Client: My target is an N-acetyltransferase domain-containing protein: MNDADNVKADSVNEDAVNEDPSRTRPAIVISPIGDADAGEVLTVQRAAFVSEAAIYGSVDMPPLTQTLSELEAELRSESGLTARIDGRLVGAIRYVEKDGLLLIGRIAIAPDMQGEGIGRLLLESAEKASGADVAELFTGSLSEANIRLYESCGYEEHERVPDGDGTAQVFLRKNLRAG

My starting minibinder has 70 residues: MKNIKELKKKIRSFSDTEERVLIRQYYKYGGDVEITKEIDDDGNITTKIIVYDPKDPSKYFEYTFKSTKK

Modelled complex:
């Protein structure tokens, strides 16, 4: 099985708009998170957030310290989606609706699958599953790649909460109403 | 000056929802924080977060999160 995007970058293939059977990539399957997914979700979550730990110089952050039993408990009350390629869990997202908002968090993409549009697909899938008018997520102010992703998906900064050391937690919102 | 990072070092293993509440309410109130987290035999979690206003003891925010199925 070909790791689709890395291998394709080296080929002499034609323009990407044309369908080429020799370049067929495995489908990304989006599914609700089920009980059996918790272990794989935790594994990808921990792998994905290591780059955040490097940015901020600390592993003391909830996505890295959450235990399996805590994640299992969270999944009983919050919704989520998995992204799978050929059965491998390569991404996950969690969300909950509260007070007219879709609150999105824990967007995690396997490090070797980043840059392939999986995060965008997960965000869009969560948004479509919701009846809320507004979606909201947050990230640290130094997490420039995350902010670029969210802005590319239609999110705009709504609020900053200072951390007291020159960084902040940035909350971003997107209007989901067709306007 | 509020310091969410120092508070987070003392309080680990938050869900995304719990973290969101802590960040916003600590910023708003900024006083002492009380957190309890209990896990029952079935793996259900109950989290209670209280954030006090350091200048007015009658002002506080209280939030309870339960992991039971909705």
């Amino acid at each position: 099985m070909n790791d689709a995007d890395n291998v394709k970058a080296d080929s002499v293939n034609e323009d990407a708009v044309n369908e080429d059977p020799s370049r067929t990539r495995p489908a990304i399957v989006i599914s609700p998170i089920g009980d059996a997914d918790a272990g794989e979700v935790l594994t990808v979550q921990r792998a994905a957030f290591v780059s955040e730990a490097a940015i901020y110089g600390s592993v003391d952050m909830p996505p890295l310290t959450q235990t399996l039993s805590e994640l299992e408990a969270e999944l009983r009350s919050e919704s989520g989606l998995t992204a799978r390629i050929d059965g491998r869990l390569v991404g996950a997202i969690r969300y909950v609706e509260k007070d007219g908002l879709l609150l999105i968090g824990r967007i995690a993409i396997a490090p070797d699958m980043q840059g392939e549009g999986i995060g965008r697909l997960l965000l869009e899938s969560a948004e479509k599953a919701s009846g809320a008018d507004v979606a909201e997520l947050f990230t640290g102010s130094l997490s420039e790649a995350n902010i670029r992703l969210y802005e590319s998906c239609g999110y705009e900064e709504h609020e900053r909460v200072p951390d007291g050391d020159g960084t902040a937690q940035v909350f971003l919102r997107k209007n989901l109403r067709a306007g | 000056m509020k310091n969410i990072k120092e508070l987070k070092k003392k309080i680990r293993s938050f869900s995304d929802t719990e973290e969101r509440v802590l960040i916003r309410q600590y910023y708003k109130y900024g006083g002492d924080v009380e957190i309890t987290k209990e896990i029952d035999d079935d793996g259900n979690i109950t989290t209670k977060i209280i954030v006090y206003d350091p200048k007015d003891p009658s002002k506080y925010f209280e939030y309870t999160f339960k992991s039971t199925k909705k």

Where does it sit?

Consultant: Its second helix lies across the target's strands, near target R106, E136 and F138, while its own strands meet the target helix bearing E70 and A73. All structures and outcomes here are model predictions, unverified by measurement.

Client: The first candidate carries binder mutations K37R and S67Y. K37 grazes target E70, and S67 rests on target A73. What happens?

Consultant: Predicted binding is far stronger, so this becomes the baseline. Y67 spans target A73 and E74, while R37 has no steady partner. The ring's wider coverage probably helps, though neither mutation is tested alone.

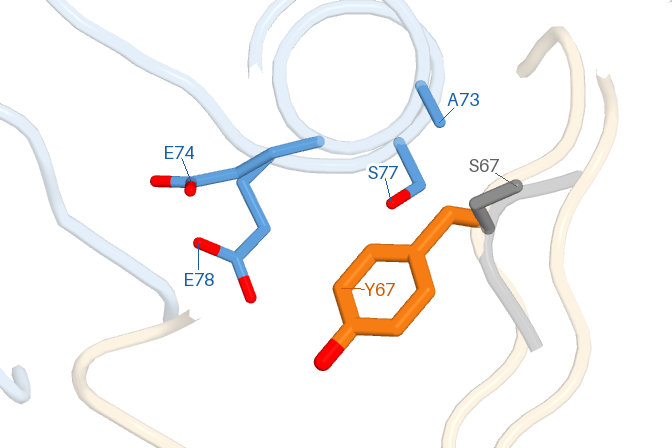
S67Y near target A73, E74, S77 and E78, with the old side chain gray, the new orange and target residues blue. Each close-up shows one of several predicted models, with close polar atoms joined by dashes; the text follows the consensus of the predictions, so the two can differ.

Client: What about Y63E? That third-strand tyrosine has no lasting target contact.

Consultant: Computed binding goes up, and the mutation is kept. E63 forms a salt bridge with target K98, so pairing opposite charges likely explains the gain.

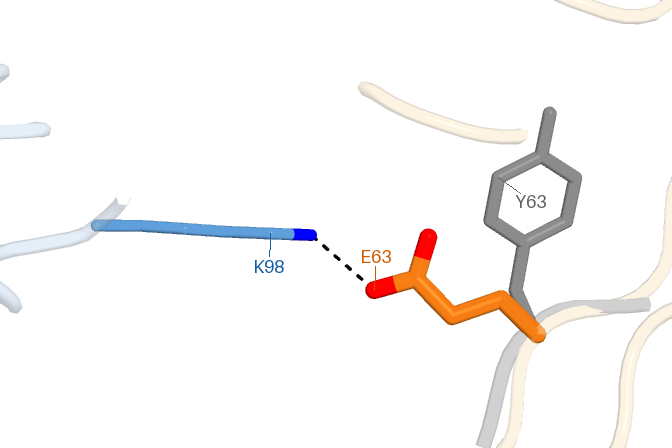
Y63E beside target K98.

Client: And I11M, S13G and I45L? In the loop, I11 has no steady partner and S13 brushes target P62; strand residue I45 contacts target E70 and A73.

Consultant: This candidate is superior by the score and becomes the baseline. M11 skims target P62 and T65, G13's backbone hydrogen-bonds to target T65, and L45 retains target A73. Glycine's flexibility may help the loop settle, but its share is unknown.

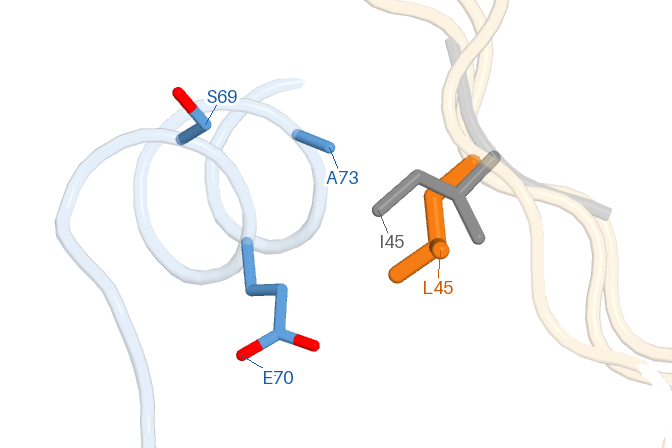
I45L near target S69, E70 and A73.

Client: How about S15W, D16W and G43F? S15 touches target E74, D16 in the second helix pairs with target R106, and G43's backbone bonds to target R76.

Consultant: Predicted binding is far weaker, so the baseline stands. Both tryptophans spread over more target surface, but the salt bridge and the backbone bond disappear. Bulk apparently cannot replace those polar interactions.

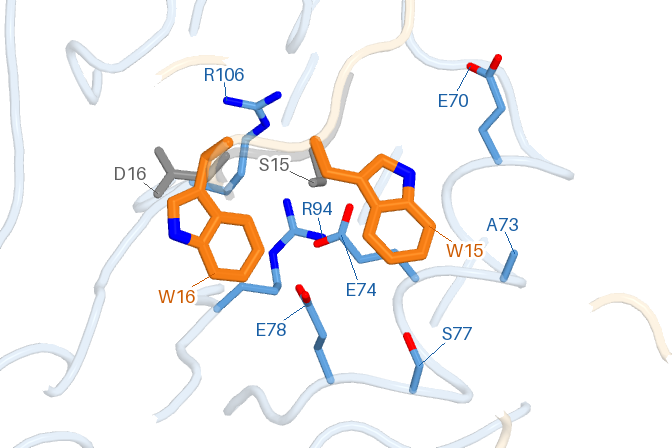
D16W and S15W amid target E74, E78, R94 and R106.

Client: What of G13S with T17L? G13 bonds to target T65, and helical T17 to target E78.

Consultant: Computed binding goes down, and neither is kept. S13 adds hydrogen bonds to target T65 and E70, while L17 leans on target K98. Losing threonine's hydroxyl bond, or glycine's freedom, may outweigh those additions.

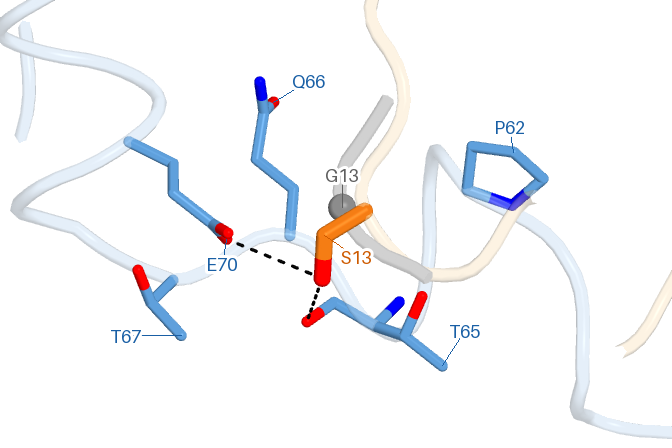
G13S near target T65, Q66 and E70.

Client: Take M11Y, I23L and R24H. M11 skims target P62; on the second helix, I23 covers target F138, V161, Q169 and F171, and R24 bridges target E136 and E159.

Consultant: The set is predicted to destabilize the complex and is dropped. Y11 has no stable contact, L23 keeps the same neighbors, and H24 trades the salt bridges for a hydrogen bond to target E159. Short, mostly neutral histidine plausibly suits this acidic patch less well.

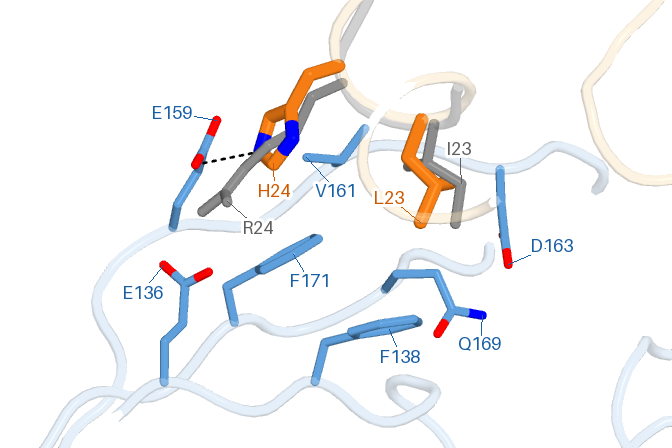
I23L and R24H among target E136, F138, E159 and F171.

Client: And K2M with R12P? K2 grazes target D163 and G164, while loop residue R12 pairs with target D60 and touches target T65.

Consultant: Predicted binding is stronger, making this the baseline. M2 only brushes target D163, and P12 target T65 and E70, but binder N3, I4 and K5 gain contacts. Proline may stiffen the loop enough to offset the lost salt bridge, although either mutation could be responsible.

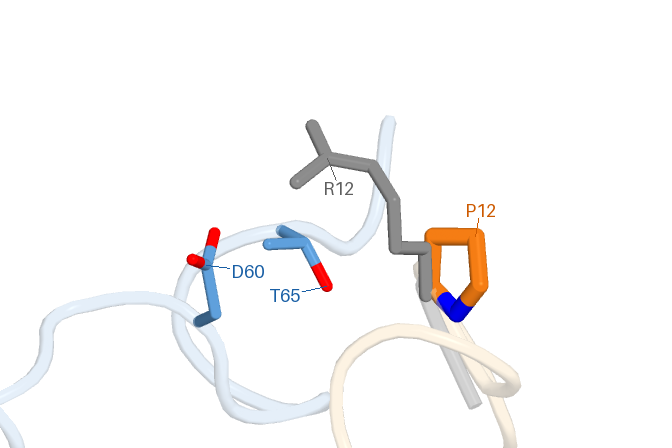
R12P beside target D60 and T65.

Client: What about F14L and R24K? Loop residue F14 lies against target P62, and R24 bridges target E136 and E159.

Consultant: This candidate is far inferior by the score and is set aside. L14 preserves its contacts, while K24 loses target E159. Lysine's narrower charged tip and leucine's smaller surface could both contribute.

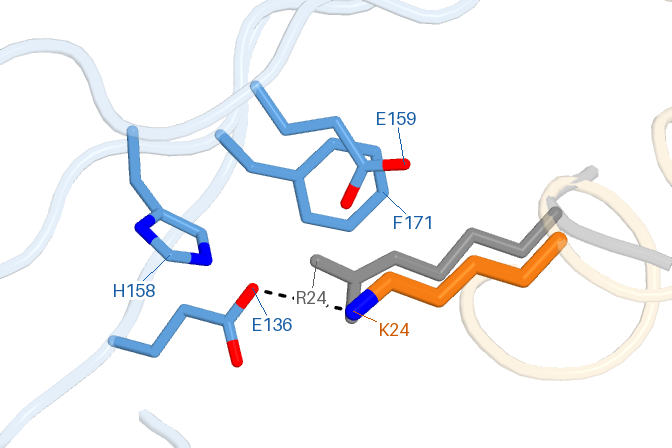
R24K near target E136, E159 and F171.

Client: How do Y27H and F65G fare? Helical Y27 contacts target V161 and bonds to target D163's backbone; strand residue F65 hardly reaches target K98.

Consultant: They are predicted to be highly damaging, so the baseline holds. H27 retains only target V161, and G65 has no steady partner. Besides the lost hydrogen bond, glycine may weaken the binder's own sheet.

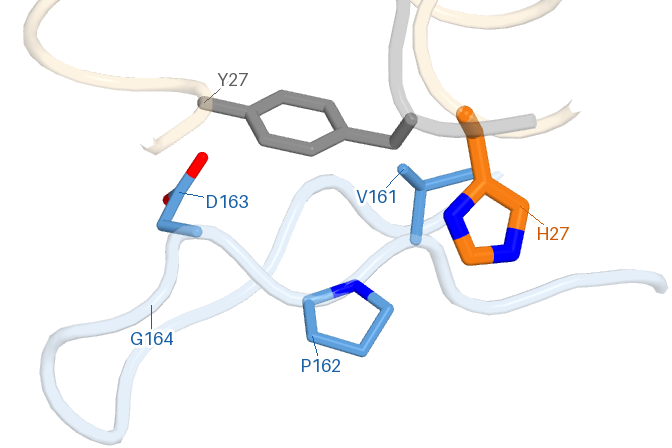
Y27H beside target V161, P162 and D163.

Client: Consider G13S with T68I. G13's backbone now bonds to target T65 and Q66, and that of T68, in the tail, to target S77.

Consultant: Computed binding goes down sharply, and both are discarded. S13 touches the same partners but bonds only to target Q66, while I68 merely grazes target R76 and S77. Disturbed backbone bonding at either site may be responsible.

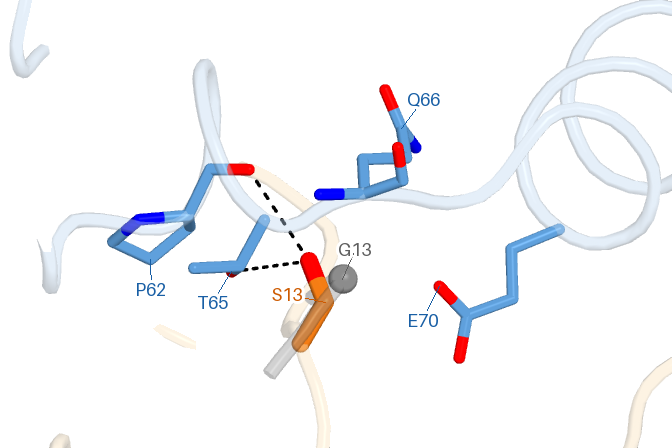
G13S among target P62, T65, Q66 and E70.

Client: And P12L, D16L and R24H? P12 brushes target T65, D16 pairs with target R106, and R24 with target E136 and E159.

Consultant: Predicted binding is weaker, leaving the baseline in place. L12 meets target D60 and T65, L16 reaches target I104 and F138, and H24 keeps only target F171. The new nonpolar contacts probably fail to repay the missing salt bridges.

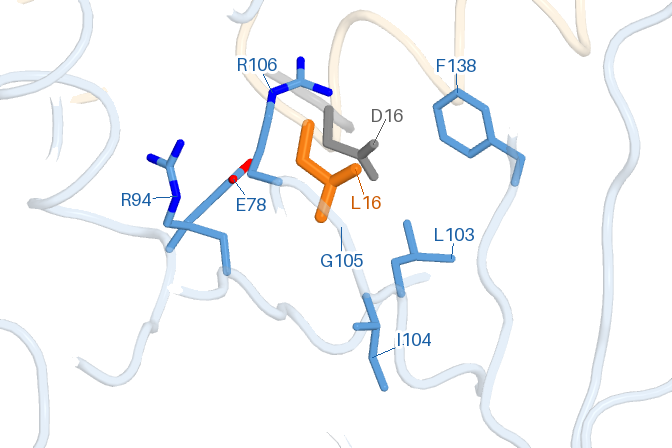
D16L near target R94, I104, R106 and F138.

Client: What of K9Y, G13V and E19W? K9 in the first helix touches target D60, G13 bonds to target T65 and Q66, and E19 in the second helix pairs with target R106.

Consultant: They are predicted to destabilize the complex greatly and are rejected. The binder adopts another pose, with Y9 at target A36 and E72, V13 at target T43, and W19 at target R46, V50 and L64. The original arrangement may not accommodate the added bulk and lost charges.

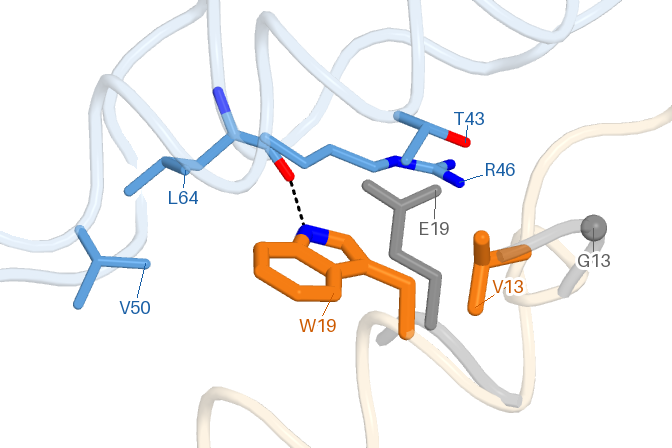
E19W and G13V near target T43, R46, V50 and L64, with the old binder laid onto the new pose.

Client: How about T68Q alone? T68 has that backbone bond to target S77.

Consultant: It is predicted to be tolerated, with little change, so the baseline stays. Q68 makes the same bond, which presumably needs no threonine side chain.

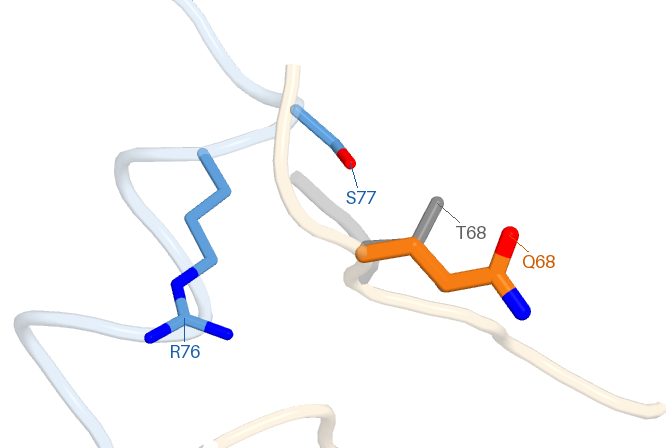
T68Q beside target R76 and S77.

Client: And I4L with S15A? I4, in the first helix, touches target Q169 and bonds backbone to backbone with target D163; S15 touches target E74.

Consultant: The pair is far inferior by the score and is dropped. The binder cannot be placed reliably, so contacts cannot explain why such modest changes cost so much.

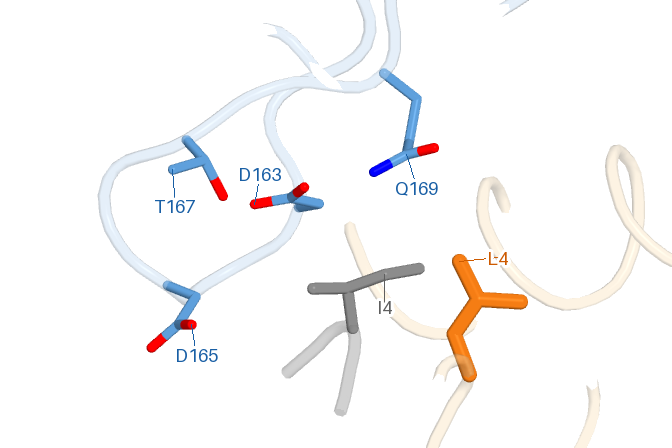
I4L near target D163, D165 and Q169, with the variant laid onto the earlier design's pose.

Client: What does M11A do? M11 now rests against target P62.

Consultant: Computed binding is about level, and the baseline keeps methionine. A11 scarcely reaches target P62, but binder K8 picks up that contact, suggesting the long side chain is dispensable.

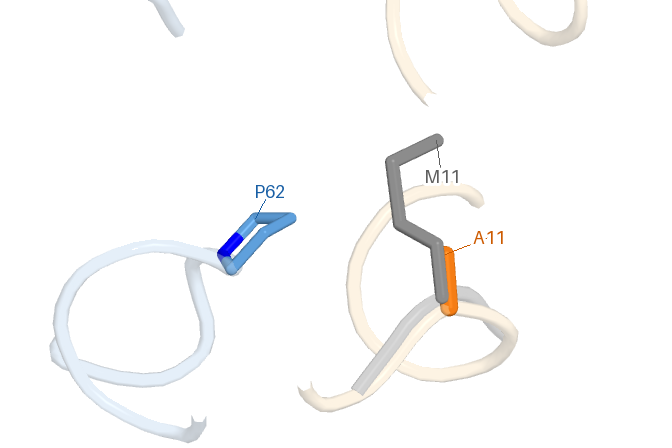
M11A beside target P62.

Client: Take R37T and L45F, both on strands. In this baseline R37 pairs with target E70, and L45 sits on target A73.

Consultant: They are predicted to be damaging and are not kept. T37 loses the salt bridge, and F45 covers target E70 and A73, while binder I39 loses target S69 and E70. Lost charge or crowding by the ring could explain it.

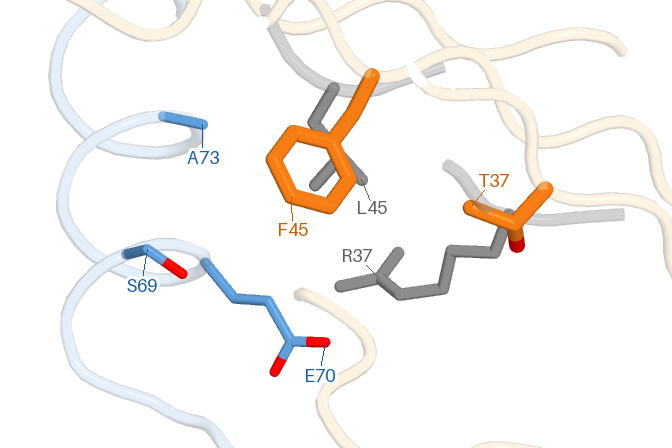
L45F and R37T near target S69, E70 and A73.

Client: And G13S with F14L? G13 bonds to target T65 and Q66; F14 touches target P62, and its backbone bonds to target R106.

Consultant: Predicted binding is weaker, so the baseline remains. S13 bonds to target E70 instead, and L14 keeps its backbone bond but loses target P62. Every candidate replacing G13 fares worse, hinting that this loop prefers glycine, though none isolates it.

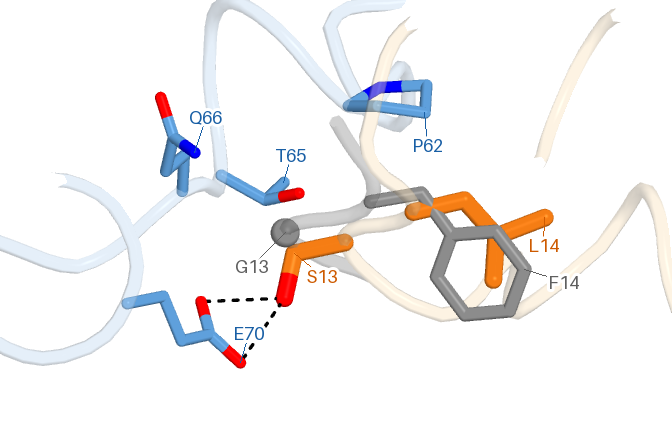
G13S and F14L among target P62, T65, Q66 and E70.

Client: Which design comes out best overall?

Consultant: The one carrying K2M, I11M, R12P, S13G, K37R, I45L, Y63E and S67Y, with a confidently modelled interface and far stronger predicted binding than the start: MMNIKELKKKMPGFSDTEERVLIRQYYKYGGDVEITREIDDDGNLTTKIIVYDPKDPSKYFEETFKYTKK

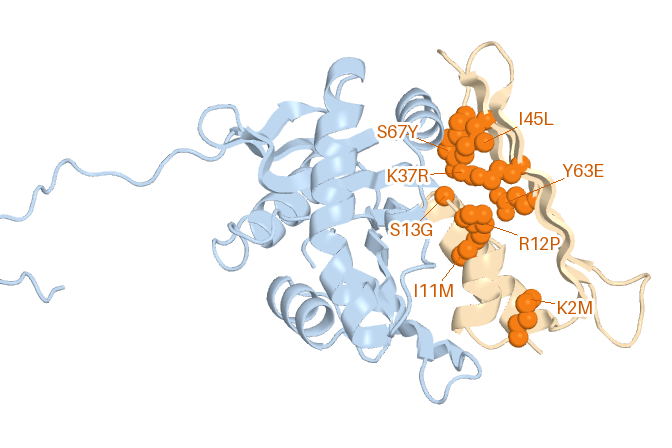
The final complex, with the target pale blue, the binder pale orange and side chains that differ from the start as orange spheres.

Client: What does this target want from a binder?

Consultant: The predictions favor a second helix with matched charges: acidic D16 and E19 for target R106, and arginines at 20 and 24 for the target's E136 and E159 patch. Nonpolar I23 covers target F138, while T17 and Y27 offer hydroxyls to target E78 and D163.

Around that helix, they favor glutamate at 63 facing target K98, the only gain isolated by a single mutation. Grouped mutations support Y67 and L45 over target A73, R37 near target E70, a loop of P12, G13 and F14, and retaining I4 and S15. Position 11 tolerates alanine, and 68 glutamine. The predictions argue against trading salt bridges for bulk, enlarging G13, or stripping aromatic side chains from the helix and sheet at 27 and 65 together.